# Reading the interface between a minibinder and a UspA domain

The starting design was a 72-residue minibinder that laid a helix and several strands against a UspA domain-containing protein from Verrucomicrobiota. All structures here were modelled, and every verdict on binding was computed from them, not measured.

Target sequence: MTALFIIDGLPLEDRRAKEALRIAAGIGVWGKVRPTLCFTRAGGQALGQAEDEELRRYIHLLRETAGGLFTRAPEEPDGLLRHTDEAGLAKLINDTDTVLRF

Starting binder: SSSDKELFEQILKFFKLLVKKDPNAEMEEFILEDGKLKVIVTFYDDDGNPIVKFILTEDEFDFDIYFEGLLQ

Computed backbone of the complex, before any changes:
Amino acid sequence: MTALFIIDGLPLEDRRAKEALRIAAGIGVWGKVRPTLCFTRAGGQALGQAEDEELRRYIHLLRETAGGLFTRAPEEPDGLLRHTDEAGLAKLINDTDTVLRF
Amino acid sequence: SSSDKELFEQILKFFKLLVKKDPNAEMEEFILEDGKLKVIVTFYDDDGNPIVKFILTEDEFDFDIYFEGLLQ
């Protein structure tokens, strides 16, 4: 089973976005559902360098367990999140069993 | 707010789907004294060990996630 988490908020500023990461990380650790994440605003460098220890832990778990970590934000050199465009996001939506939006 | 309630309902619907589809997912629902819903969802491995627990309340946006069994 697969679940797509579409995350509109910035995780350091938006409690909803942080909760999305918590839920996705927990589901990923469980292993019966493969989470895929797509951020619409957040870039990978900000997430990778976050000062929030809890957030860094969730990202670490997701790097090991998620089906993919994507962003609609402009291309970044460090590659934590893979850039995708509108067509790419539409394909992610079509290929998943369920979609959650944060 | 209404957007927080919509998010809570979306997450609850998702967890209810998982509980319906997988015997290793269990849900407990409680009505608190103020009438608000509290939900505990526990995810188990195939050996019956609890590995993840979510605690959700209707009026609180910030969910508590516990990685029991793996992180204790």
């Amino acid at each position: 089973m697969t679940a797509l988490f579409i995350i509109d908020g910035l995780p350091l500023e938006d409690r909803r976005a942080k909760e999305a990461l918590r839920i996705a990380a927990g589901i990923g650790v469980w292993g019966k559902v493969r989470p895929t994440l797509c951020f619409t605003r957040a870039g990978g460098q900000a997430l990778g360098q976050a000062e929030d220890e809890e957030l860094r832990r969730y990202i670490h778990l997701l790097r090991e367990t998620a089906g993919g970590l994507f962003t609609r934000a402009p291309e970044e050199p460090d590659g934590l999140l893979r850039h995708t465009d509108e067509a790419g996001l539409a394909k992610l939506i079509n290929d998943t069993d369920t979609v959650l939006r944060f | 707010s209404s957007s927080d309630k919509e998010l809570f309902e979306q997450i609850l619907k998702f967890f209810k789907l998982l509980v319906k589809k997988d015997p290793n997912a269990e849900m407990e629902e409680f009505i608190l004294e103020d009438g608000k819903l509290k939900v505990i969802v526990t995810f188990y491995d195939d050996d019956g060990n609890p590995i993840v627990k979510f605690i959700l309340t209707e009026d609180e946006f910030d969910f508590d996630i516990y990685f029991e069994g793996l992180l204790q």

The binder's helix set L7, I11, F14 and L18 along a largely nonpolar target surface that included M1, I23, I27, L100 and F102. Its strands covered the target helix running from E19 to W30, with the target's charged R15 and R16 at one end and K32 just beyond the other.

Each trial made replacements in the best binder so far, called the reference.

## Around target W30 and K32

Trial 1 made F43→I in the second strand, and the modelled interaction got weaker. Phenylalanine had touched target I27 and W30, whereas isoleucine reached only W30. Binder Y44 also lost its backbone hydrogen bond to that tryptophan, and binder D46 its salt bridge to target K32, suggesting a wider local disturbance.

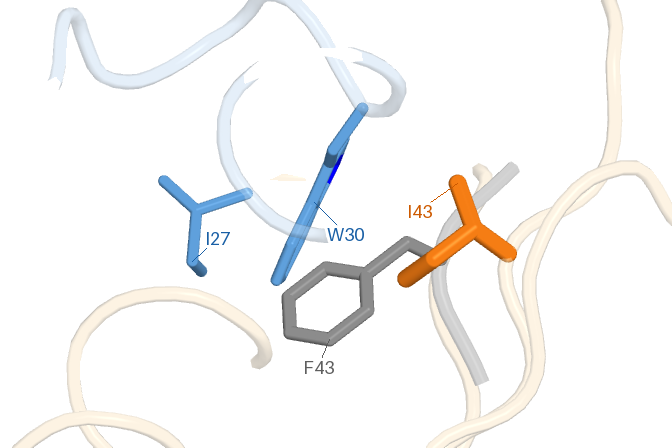
F43→I beside target I27 and W30, with the old side chain gray, the new one orange and target residues blue. Throughout, dashed lines are the polar contacts of just the one model drawn; the text follows the consensus of the predictions, so the two can differ.

In trial 2, the loop replacement D46→E left the prediction essentially unchanged and was not kept. Both acids paired with target K32, so the extra length apparently mattered little.

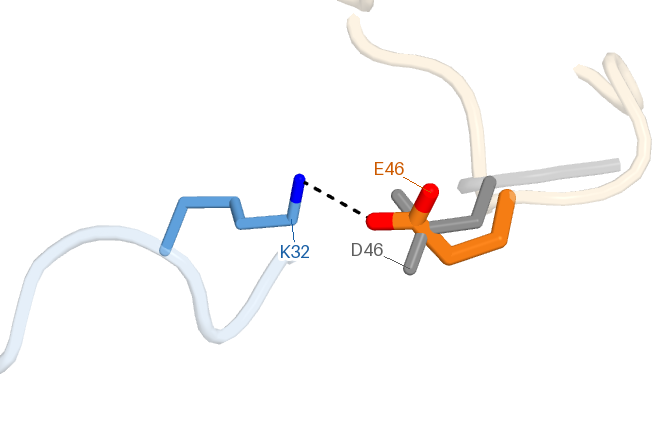
D46→E with target K32.

Trial 3 combined L18→D, V52→L and D62→K, and scored far below the reference. No reliable binding arrangement emerged, so the new contacts were unknown. Binder L18 had rested against target M1 and V33, where burying a charge could be costly, but that replacement was not tested alone.

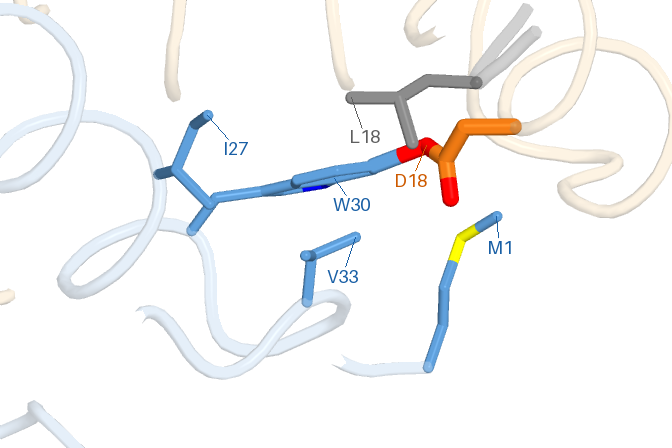
L18→D with target M1, I27, W30 and V33.

Trial 4, D22→N, was predicted to stabilize the complex and became the reference. This loop residue stayed against target W30 and now touched K32 too. A neutral amide may have sat more comfortably than a charged carboxylate beside the aromatic ring.

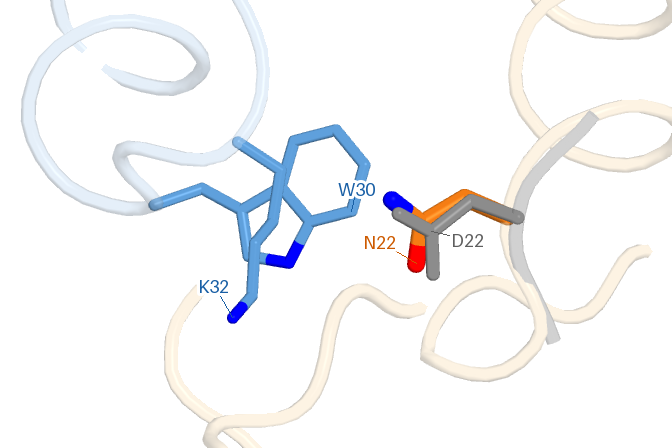
D22→N beside target W30 and K32.

## The strands along the target helix

With F67→S in the fourth strand, trial 5 came out ahead in the prediction and was carried forward. The ring had contacted target G26 and Y58; serine met R22 instead. Binder F63 and L70 gained backbone hydrogen bonds to target R15 and R57, respectively, so removing the rigid ring may have let the strand settle differently.

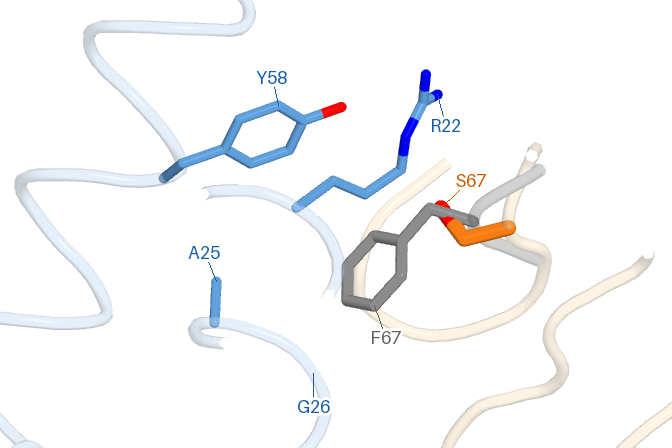
F67→S among target R22, A25, G26 and Y58.

Trial 6 introduced I65→V nearby, which was expected to reduce affinity and was dropped. Isoleucine had lain against target E19 and I23, with a backbone hydrogen bond to R22. The shorter valine only grazed target R22 and G26, apparently leaving the strand less well seated.

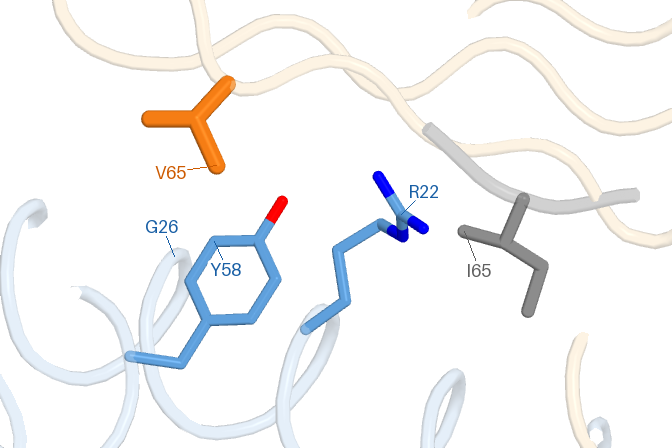
I65→V with target R22, G26 and Y58, the old binder overlaid on the new pose.

Trial 7 brought together F43→L, S67→M and G69→I, and the modelled interaction got stronger, making this the reference. Methionine kept serine's contact with target R22 and added G26 and Y58. Isoleucine reached target V29, where glycine had made no lasting contact, while leucine held target W30 but gave up I27. Added nonpolar coverage plausibly helped, though no single replacement could be credited.

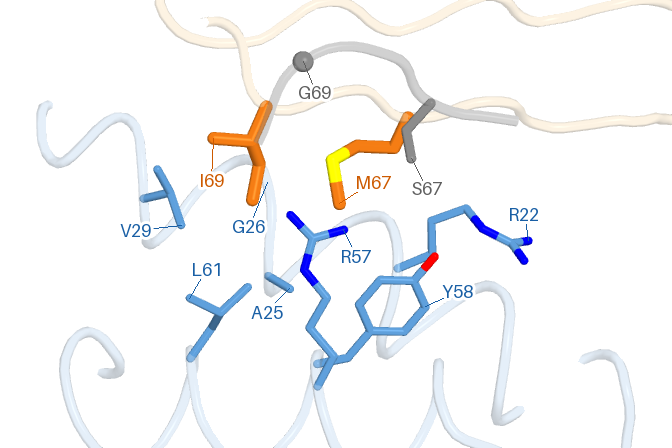
S67→M and G69→I with target R22, G26, V29, Y58 and their neighbours.

F63→K, in trial 8, scored below the reference and was set aside. The backbone hydrogen bond to target R15 survived, but binder D62 lost its salt bridge to that arginine, and binder D64 came close to the similarly charged target E19. Less favourable electrostatics along the strand may have been responsible.

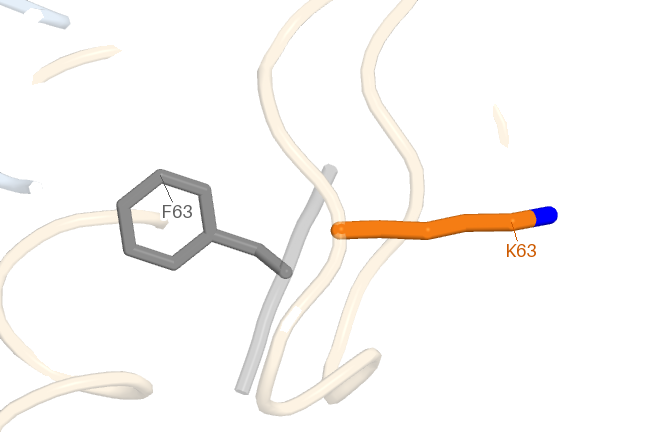
F63→K, with the old binder overlaid on the new pose and no target residue near enough to draw.

Trial 9 repeated I65→V, which this time came out level in the prediction and was not adopted. Valine now kept contact with target E19 and I23 and made backbone hydrogen bonds to E19 and R22. Its effect seemed to depend on the surroundings, which trial 7 had altered.

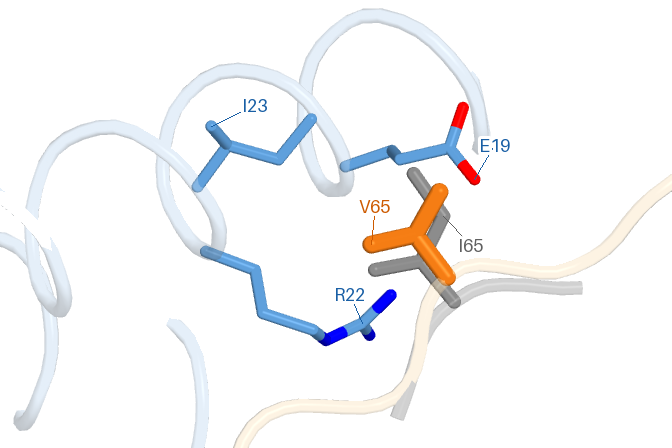
I65→V beside target E19, R22 and I23.

Trial 10 made D4→Y, D62→Y and I65→R, a set predicted to destabilize the complex and not retained. Binder Y4 gained contact with target R16, but Y62 gave up the salt bridge to target R15. The new arginine paired with target E19, yet lost I23 and sat near the positive R22. Repulsion may have offset the new pairing, although the replacements' effects could not be separated.

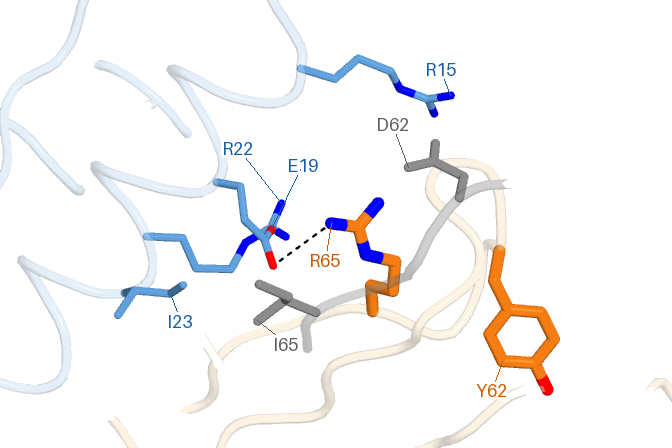
I65→R and D62→Y with target R15, E19, R22 and I23.

In trial 11, I69→M fell behind in the prediction, so isoleucine stayed. Methionine touched target L61 as well as V29, but binder V52 lost target V29 and W30, and binder F15 lost target I23. The longer side chain may have gained its reach at the expense of packing elsewhere.

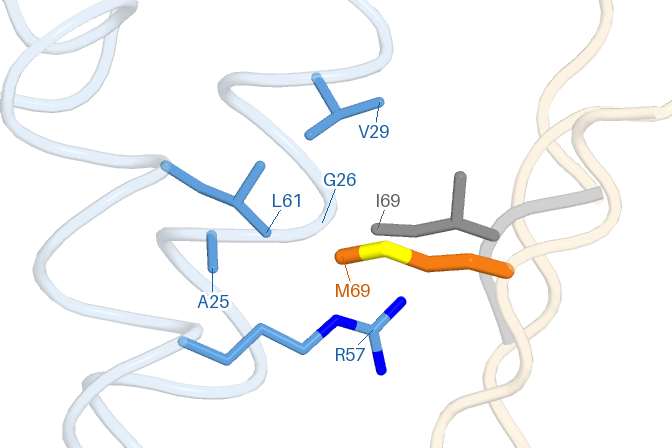
I69→M among target A25, G26, V29, R57 and L61.

## The binder's helix and loops

Trial 12 combined I11→L, F14→L and N24→I; the modelled interaction got much weaker, and the reference stood. Binder F14 had spanned target M1, A3, I27, T98 and L100, of which leucine retained only L100. Position 11 kept target I23 and traded F102 for L100, while position 24 added target K32 to W30. Losing the broad aromatic ring was a likely cause, though not an isolated one.

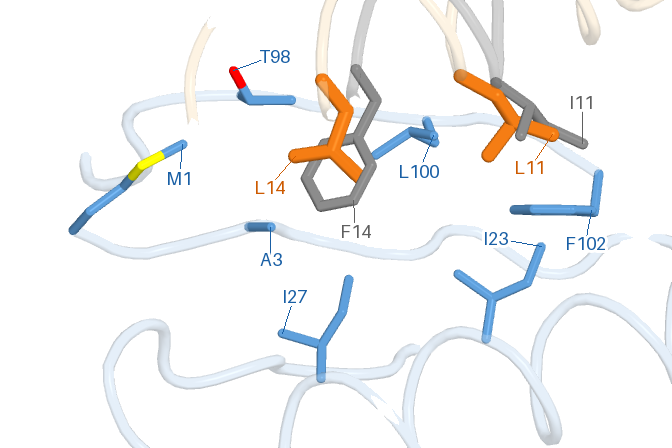
F14→L and I11→L with target M1, A3, I23, I27, T98, L100 and F102.

Trial 13, D62→G, scored about level with the reference and was not kept. Glycine gave up the salt bridge to target R15, suggesting that this loop pairing contributed little overall.

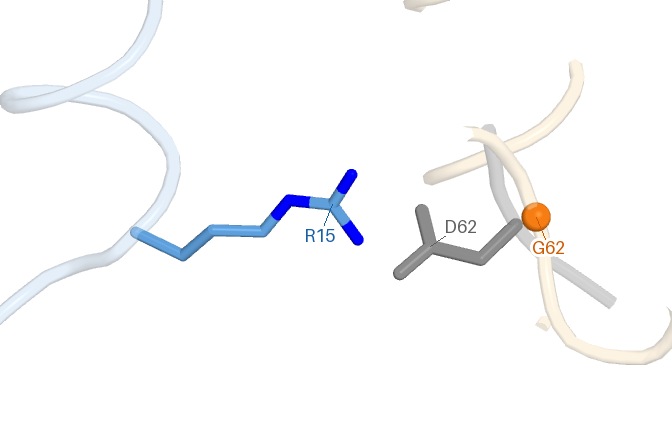
D62→G beside target R15.

The helix replacement F15→G, in trial 14, was expected to reduce affinity sharply and was discarded. Contact with target I23 vanished, binder F14 lost target M1, and binder L18 lost target W30 and V33. The ring probably supported its neighbours, and flexible glycine may also have loosened the helix.

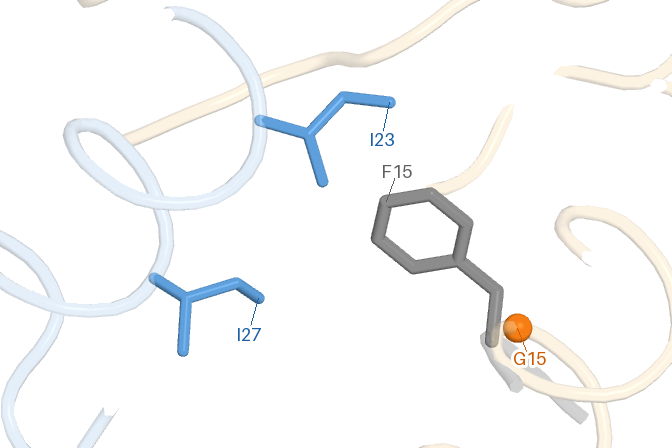
F15→G with target I23 and I27.

## The target's arginines and W30

Trial 15 made D4→E, Y44→S and M67→E, which came out behind in the prediction and were dropped. Binder E4 gained salt bridges to target R15 and R16, and S44 preserved the backbone bond to target W30. Binder E67 paired with target R57 and hydrogen-bonded to Y58, but lost G26. The new polar contacts may not have repaid the cost of taking charges out of water, though no replacement was tested separately.

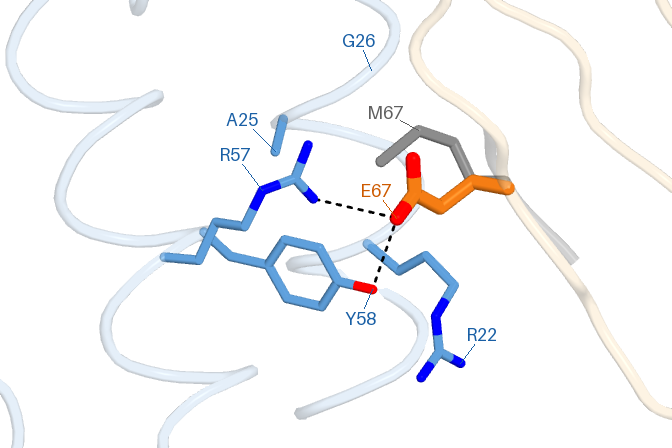
M67→E among target R22, A25, G26, R57 and Y58.

In trial 16, L43→P was predicted to destabilize the complex greatly, and leucine remained. Proline still touched target W30, but binder Y44 lost its backbone hydrogen bond there, as it had with isoleucine in trial 1. Phenylalanine and leucine had both preserved that bond, suggesting that position 43 helped set the strand's geometry, which proline's constrained backbone would suit poorly.

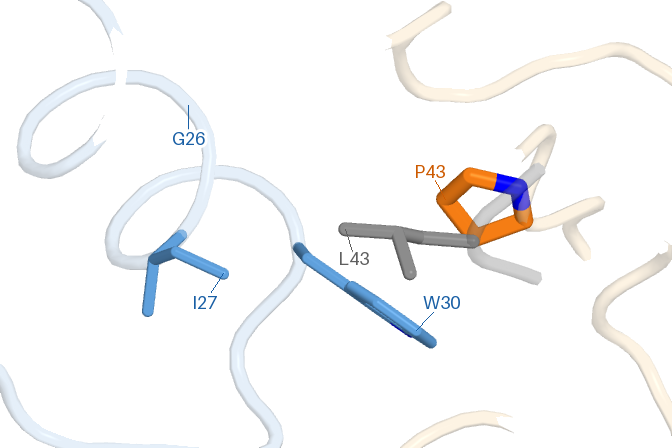
L43→P beside target G26, I27 and W30.

## The whole interface

The best design was the one from trial 7, carrying D22→N, F43→L, F67→M (by way of serine) and G69→I. It scored far above the start, with a confidently predicted interface.

Final binder: SSSDKELFEQILKFFKLLVKKNPNAEMEEFILEDGKLKVIVTLYDDDGNPIVKFILTEDEFDFDIYMEILLQ

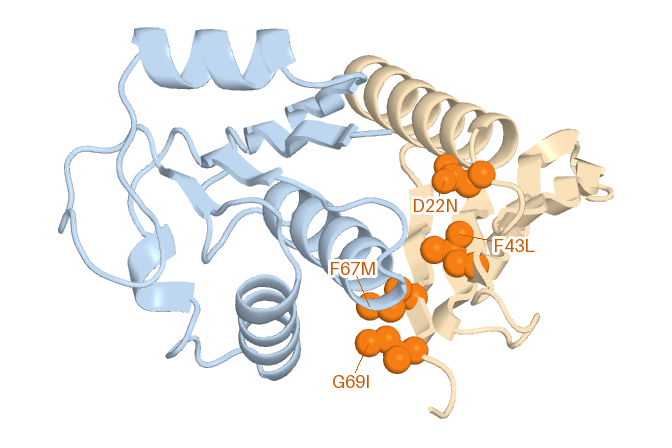
The final complex, with the target pale blue, the binder pale orange and side chains that differ from the start as orange spheres.

The predictions favoured a binder helix with a nonpolar face: aromatic F14 and F15, flanked by I11 and L18, covering the target around M1, I23, I27 and L100. Beside target W30, they favoured a neutral amide at binder position 22 and a residue at 43, such as leucine, that preserved the neighbouring backbone hydrogen bond. On the binder's fourth strand, the preferred combination was nonpolar but not aromatic, with I65, M67 and I69 following the target helix from E19 to V29.

The models argued against glycine at binder position 15, proline or isoleucine at 43, lysine at 63 and methionine at 69. Less certainly, because the evidence came from combined replacements, they also disfavoured shrinking F14 or placing charges at 18, 65 or 67. Overall, they favoured continuous packing and well-seated strands over additional salt bridges.